The starting design is a nanobody (VHH) modelled against the actin-binding protein IPP of Folsomia candida, possibly a single domain of that protein.

Target sequence: MSGNRLSSKKLNGNNTSQGMLQPTWEWTRSHDDRILSLLETGFQSDLTLHLGSEGLKVAVHRIFLQAGSPVLNGKIKASIEDLVIENVDSGIFKIMLKYLYTGKSDVEMGDALHLMQLATEYDIKG

Starting binder: QVQLQESGGGLVQPGGSLTLSCAASGYTGDINVMGWFRQAPGKENEGVAAIYFLFGRTTYADSVKGRFTISRDNAKDTVYLRMNSLKPEDTAIYYCASLVRGRGNSGKFQYWGQGTQVTVSS

Predicted structure:
């Protein structure tokens, strides 16, 4: 391998079968895992969140946020591409995002109260 | 310039173990996913394992489950593939690949290493 890295490194390995978005085994996973992979990869995302004081960027799909939270639906105007969410713990917000996509989340005991407060603030049922 | 550097390949006997590593450097965005792919002689490239950085989730091809483990050193942007109970069928060139976060990304891995050879033979 030489210094021609950009051209020689574009091995099209993720195109192992026609129409695949991810490694082949992802399509044999549960529905929830396939949906979670959209959040994890940012595939076809249409909104960037800027979370917490550190401004953590997370690429998301607005339809999942809007469908799961009347508060987020109201904040997400049709023309925005970025949404700043201050005064939240970015880790806790990521757990809420997982729930908005899949209806499931893993919550440690120390985080449960903060997550419930955030879910109440964003009117998220469950 | 984004670079992925694999290491750890080699010749091993059936039943043996190897650990591959892949160090990522030179990128300006956040990496979403790193994974390992392999190409055996006369076969198509196939996914082996991936680790998704947002929640730390790992996934594996069925042919390697229970034998291979992918892990990440969060401090170093380095991932590892620990390969146990190696079989001749695991012989291949192993490629590290990464997918960098961005709106509208295609879902395809964008950056690839040059590959490291793993040969399982007696």

Numbering runs sequentially along each chain rather than by an antibody scheme. The binder's CDR2 lies against target helices, with Leu54 and Phe55 on the target's Leu39 and Lys94, and Arg57 paired with its Glu26 and Glu40. CDR1 touches target Thr41, while CDR3 reaches target Gly42, Ser45 and the Lys57–Ala59 strand. All structures, and all judgments of whether binding rises, falls or holds, are computed rather than measured.

Each candidate is compared with the parent sequence, the best design up to that point. Substitutions are always in the binder.

For binding the target, Met34Ile with Arg101Ala is predicted to be beneficial. Position 34 in CDR1 makes no steady contact either way. In CDR3, Arg101 lies along the target's Lys57–Ala59 strand, whereas alanine rests on target Gly42. The binder shifts, its Asp30 forms a salt bridge with Lys57, and its Gly102 bonds backbone to backbone with Gly42. Removing a long cation beside a lysine may let the loop settle, although neither substitution is tested alone. Both carry forward in the new parent sequence.

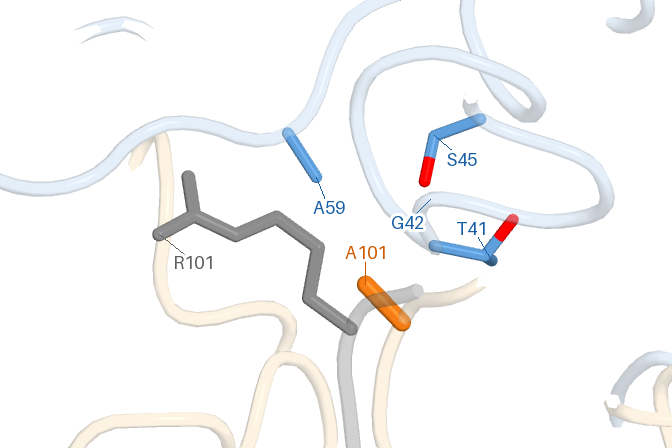
Arg101Ala near target Thr41, Gly42, Ser45 and Ala59, with the old binder overlaid on the new pose (old side chain gray, new orange, target blue). In every panel, a dashed line is a polar contact in that particular model; the description keeps to bonds found in a majority of the models.

Ala50Leu with Tyr52Gly, both in CDR2, is a large predicted regression. Leucine finds new contacts on target Pro23 and Trp25, but glycine gives up the tyrosine's hydrogen bond to target Gln22 and its contact with Thr41. The lost ring probably matters, though the bulkier leucine could also displace the binder.

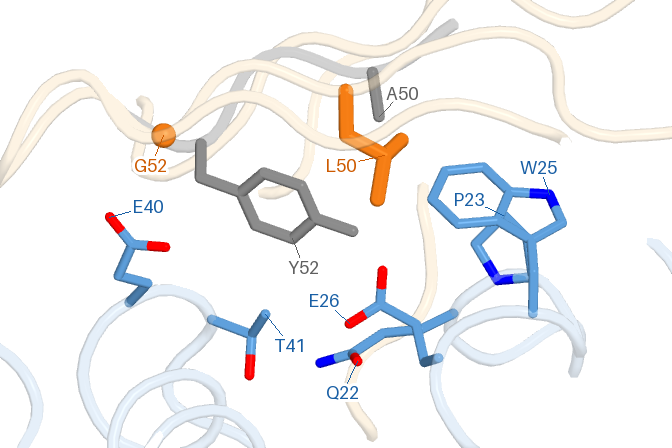
Ala50Leu and Tyr52Gly near target Gln22, Pro23, Trp25 and Thr41.

The computed call on Gly107Pro with Phe109Trp is weakened binding. Both original CDR3 residues only graze the target around Leu21. Proline now meets target Leu21, Trp25 and Phe43, and tryptophan meets Thr24. These added contacts do not explain the decline, but proline may restrict a backbone that needs to flex.

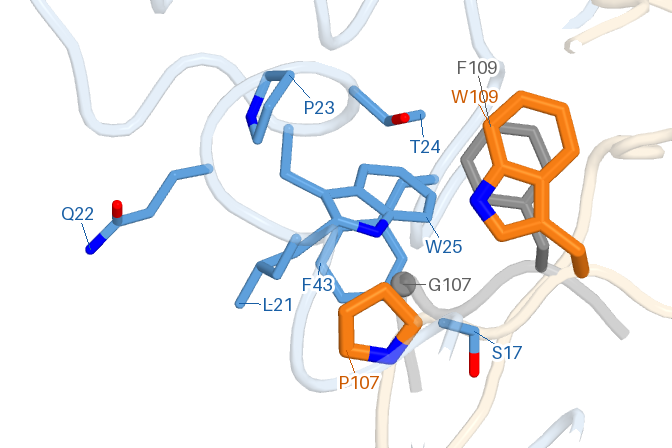
Gly107Pro and Phe109Trp near target Leu21, Thr24, Trp25 and Phe43.

Tyr52Asp with Thr59Asn is expected to make a much looser binder. Aspartate puts a negative charge beside target Glu40, where repulsion is likely. Asparagine, also in CDR2, stays against target Trp25 but lacks the threonine's hydrogen bonds to Trp25 and Glu26.

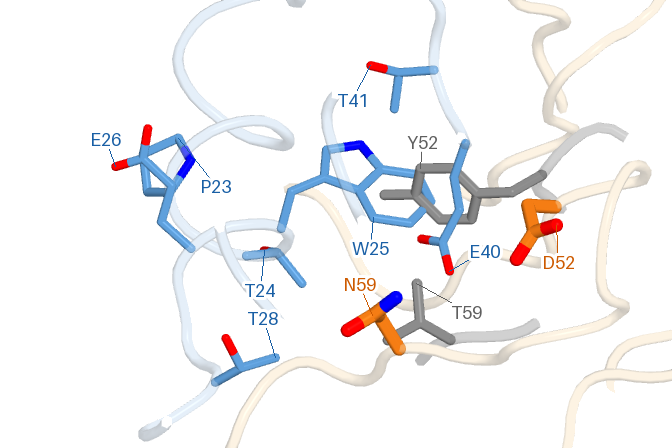
Tyr52Asp and Thr59Asn near target Trp25, Glu26 and Glu40.

Following Tyr52Gln and Leu54Gln, the target is predicted to be bound far worse. In the parent sequence, Leu54 sits among target Leu39, Val58 and Lys94, a largely greasy site that should suit glutamine poorly. The candidate has no reliable pose, so its new contacts are unknown.

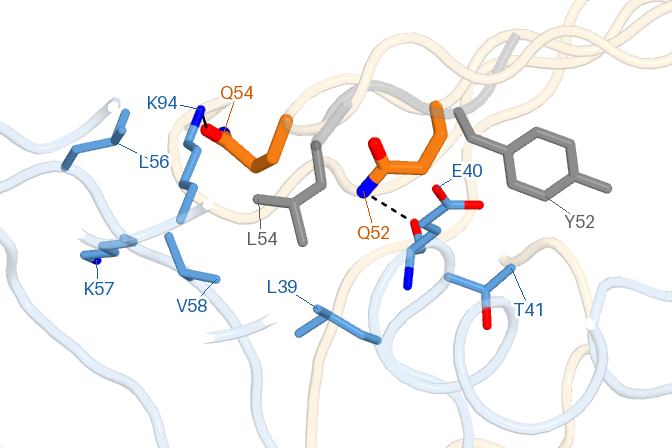
Tyr52Gln and Leu54Gln with target Leu39, Thr41, Val58 and Lys94.

Tyr52Phe with Leu54Gly is computed to be strongly detrimental. Phenylalanine lacks the hydroxyl available for hydrogen bonding, and glycine removes the side chain that fills the target's Leu39 site. Again the binder cannot be placed with confidence, and the two losses cannot be separated.

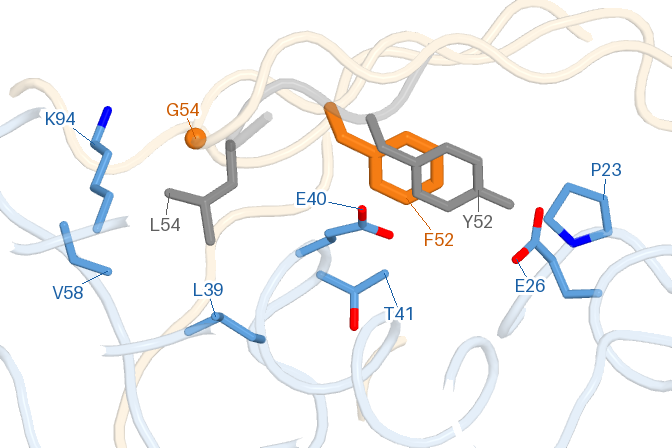
Tyr52Phe and Leu54Gly with target Leu39, Thr41, Val58 and Lys94.

Phe55Val with Lys108Ser marks a large predicted step down. The CDR2 phenylalanine spans target Leu39, Glu40, Lys94 and Lys98, while valine, apparently too short, reaches only Glu40. In CDR3, serine merely brushes target Gly19, on which the lysine rests.

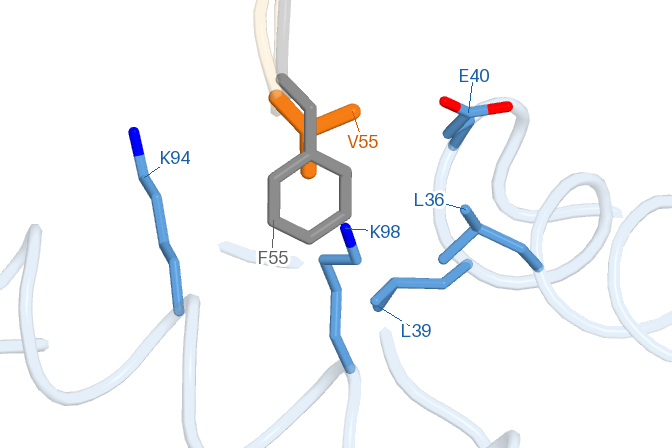
Phe55Val near target Leu39, Glu40, Lys94 and Lys98.

With Phe55Leu and Arg103Lys, modelled binding is weakened. Leucine keeps target Glu40 and Lys94 and adds Leu36, but loses Leu39 and Lys98. In CDR3, Arg103 forms a salt bridge with target Asp46, and its backbone bonds to Gln44 and Ser45. Lysine holds no steady contact, suggesting that positive charge alone is not enough.

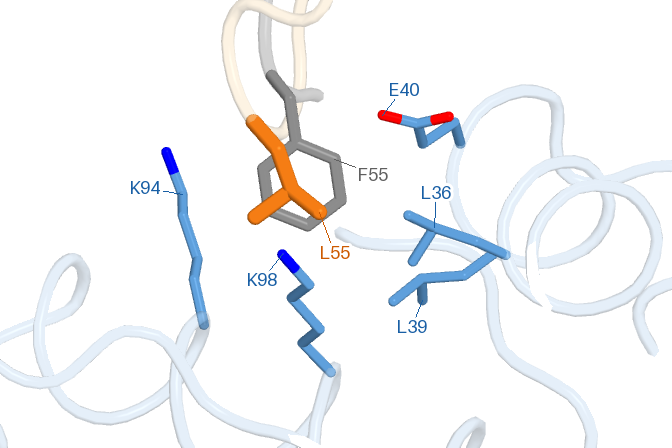
Phe55Leu near target Leu36, Leu39, Glu40, Lys94 and Lys98.

Gly102Asn with Arg103Gln yields a looser binder in the prediction. Asparagine keeps a bond to target Ser45 but loses the glycine's backbone pairing with Gly42 and Gln44. Glutamine trades the Asp46 salt bridge for hydrogen bonds to target Thr48 and Glu81. CDR3 seems to be better served by close pairing with the target loop.

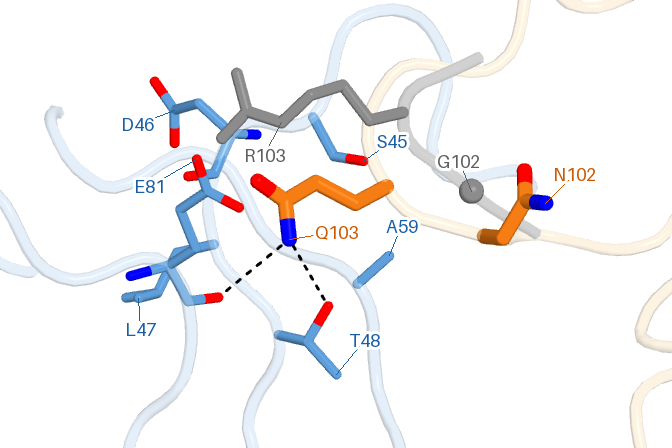
Gly102Asn and Arg103Gln near target Ser45, Asp46, Thr48 and Glu81, with the old binder overlaid on the new pose.

After Asn32Phe and Ala101Tyr, the target is expected to be bound less well. The CDR1 phenylalanine lies on target Thr41 and Ala59 but loses the asparagine's hydrogen bond to the Glu40 backbone. Tyrosine reaches target Thr48 and Ala59. The binder's Asp30 salt bridge and Gly102 pairing with Gly42 and Gln44 disappear, perhaps because the rings push the loops aside.

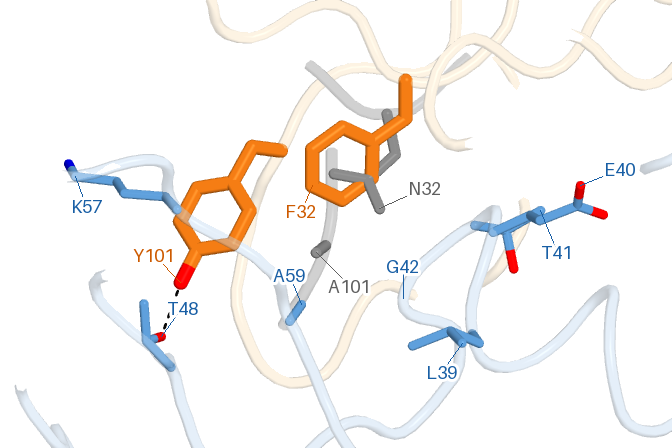
Asn32Phe and Ala101Tyr near target Glu40, Thr41, Thr48 and Ala59.

Leu54Tyr with Arg103His is predicted to be detrimental. Tyrosine retains the leucine's neighbors and adds target Glu40, but the backbone bond to Lys94 goes. Histidine has no lasting contact, so the loss of the arginine's hold on target Ser45 and Asp46 is a plausible cause.

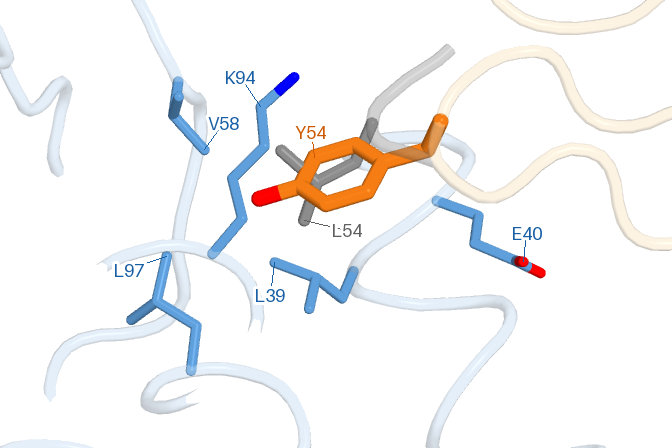
Leu54Tyr near target Leu39, Glu40, Val58 and Lys94.

Val33Leu with Tyr52Lys is a computed regression. The CDR1 leucine touches target Thr41 as valine does. Lysine gains a salt bridge with target Glu40, but comes close to the positive Arg29 and gives up the tyrosine's contacts. The new charge pair appears not to compensate.

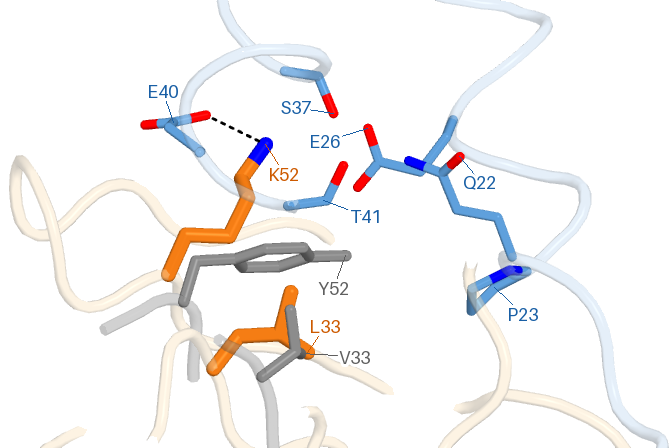
Val33Leu and Tyr52Lys near target Gln22, Glu40 and Thr41.

The predicted result of Val33Phe with Arg57Lys is much weaker binding. Position 33 stays on target Thr41. Arginine's broad guanidinium group bridges target Glu26 and Glu40, whereas lysine only leans on Glu40. Losing these salt bridges probably hurts, although the larger ring may contribute.

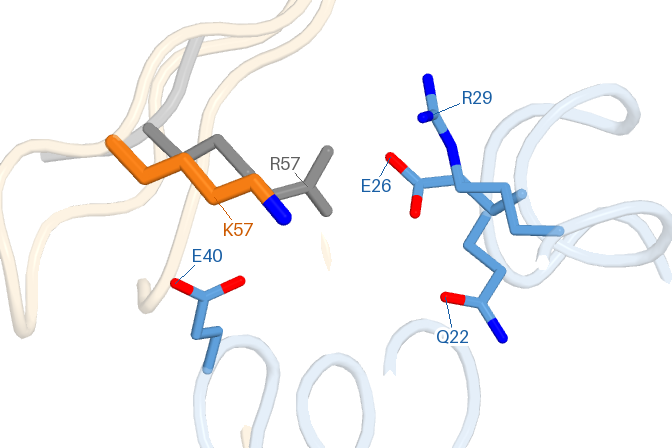
Arg57Lys near target Glu26, Arg29 and Glu40.

Tyr52Trp with Ser106Thr is modelled as a far looser binder. Tryptophan contacts target Thr24, Trp27, Glu40 and Thr41 but lacks the bond to Gln22. Threonine in CDR3, like serine, hardly reaches target Phe43. The binder moves and loses its Asp30 salt bridge, suggesting that the indole is too large.

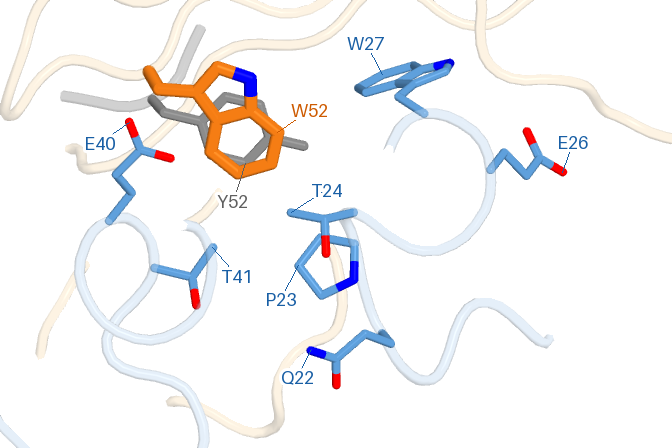
Tyr52Trp near target Gln22, Thr24, Trp27, Glu40 and Thr41.

Following Ala101Gly and Ser106Tyr, the target is predicted to be bound better. Glycine only skims target Gly42, while tyrosine gains a contact with Gln44. The pose holds, binder Gly102 adds backbone pairing with target Ser45, and binder Asn105 bonds to the backbone of Thr41 and Gly42. Glycine may let CDR3 lie closer while the ring steadies it, though their contributions are not isolated. Both are kept.

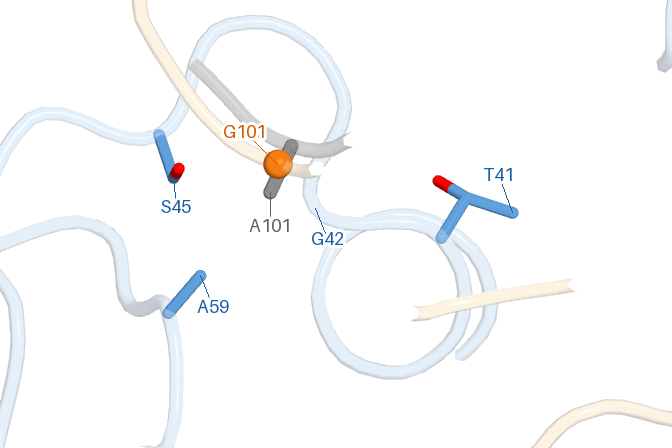
Ala101Gly near target Thr41, Gly42, Ser45 and Ala59.

This candidate is the best overall. It carries Met34Ile, Arg101Gly and Ser106Tyr relative to the start, and is predicted to bind far better, with a confidently modelled interface.

Final binder: QVQLQESGGGLVQPGGSLTLSCAASGYTGDINVIGWFRQAPGKENEGVAAIYFLFGRTTYADSVKGRFTISRDNAKDTVYLRMNSLKPEDTAIYYCASLVGGRGNYGKFQYWGQGTQVTVSS

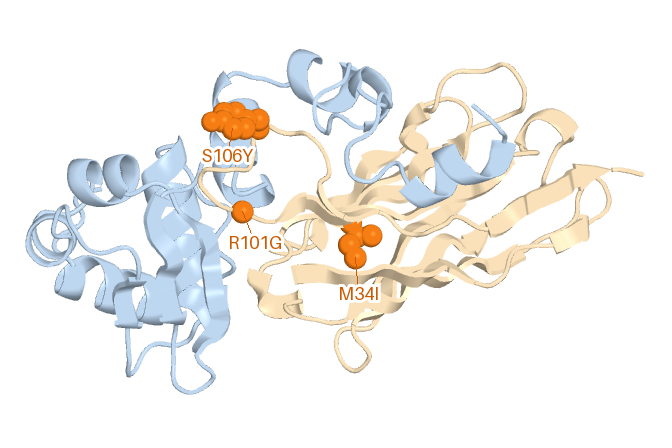
The final complex, with the target pale blue, the binder pale orange and side chains that differ from the start as orange spheres.

Since substitutions come in pairs, preferences at single positions are inferences. Against the target's helices, the predictions favor an intact CDR2: tyrosine at 52 for its ring and hydrogen bond, leucine at 54 and phenylalanine at 55 to cover target Leu39 and Lys94, and arginine at 57 to bridge target Glu26 and Glu40. In CDR1 they favor Asp30 opposite target Lys57, with Asn32 and Val33 on target Thr41.

Along the target's Gly42–Ser45 loop, they favor a CDR3 that can pair backbone to backbone, with glycines at 101 and 102, arginine at 103 beside target Asp46, Asn105 as a hydrogen-bond partner and tyrosine at 106 on target Gln44. They disfavor bulk at 101, an acid near target Glu40, smaller side chains at 54 and 55, lysine in place of the arginines at 57 and 103, and every tested replacement of Tyr52.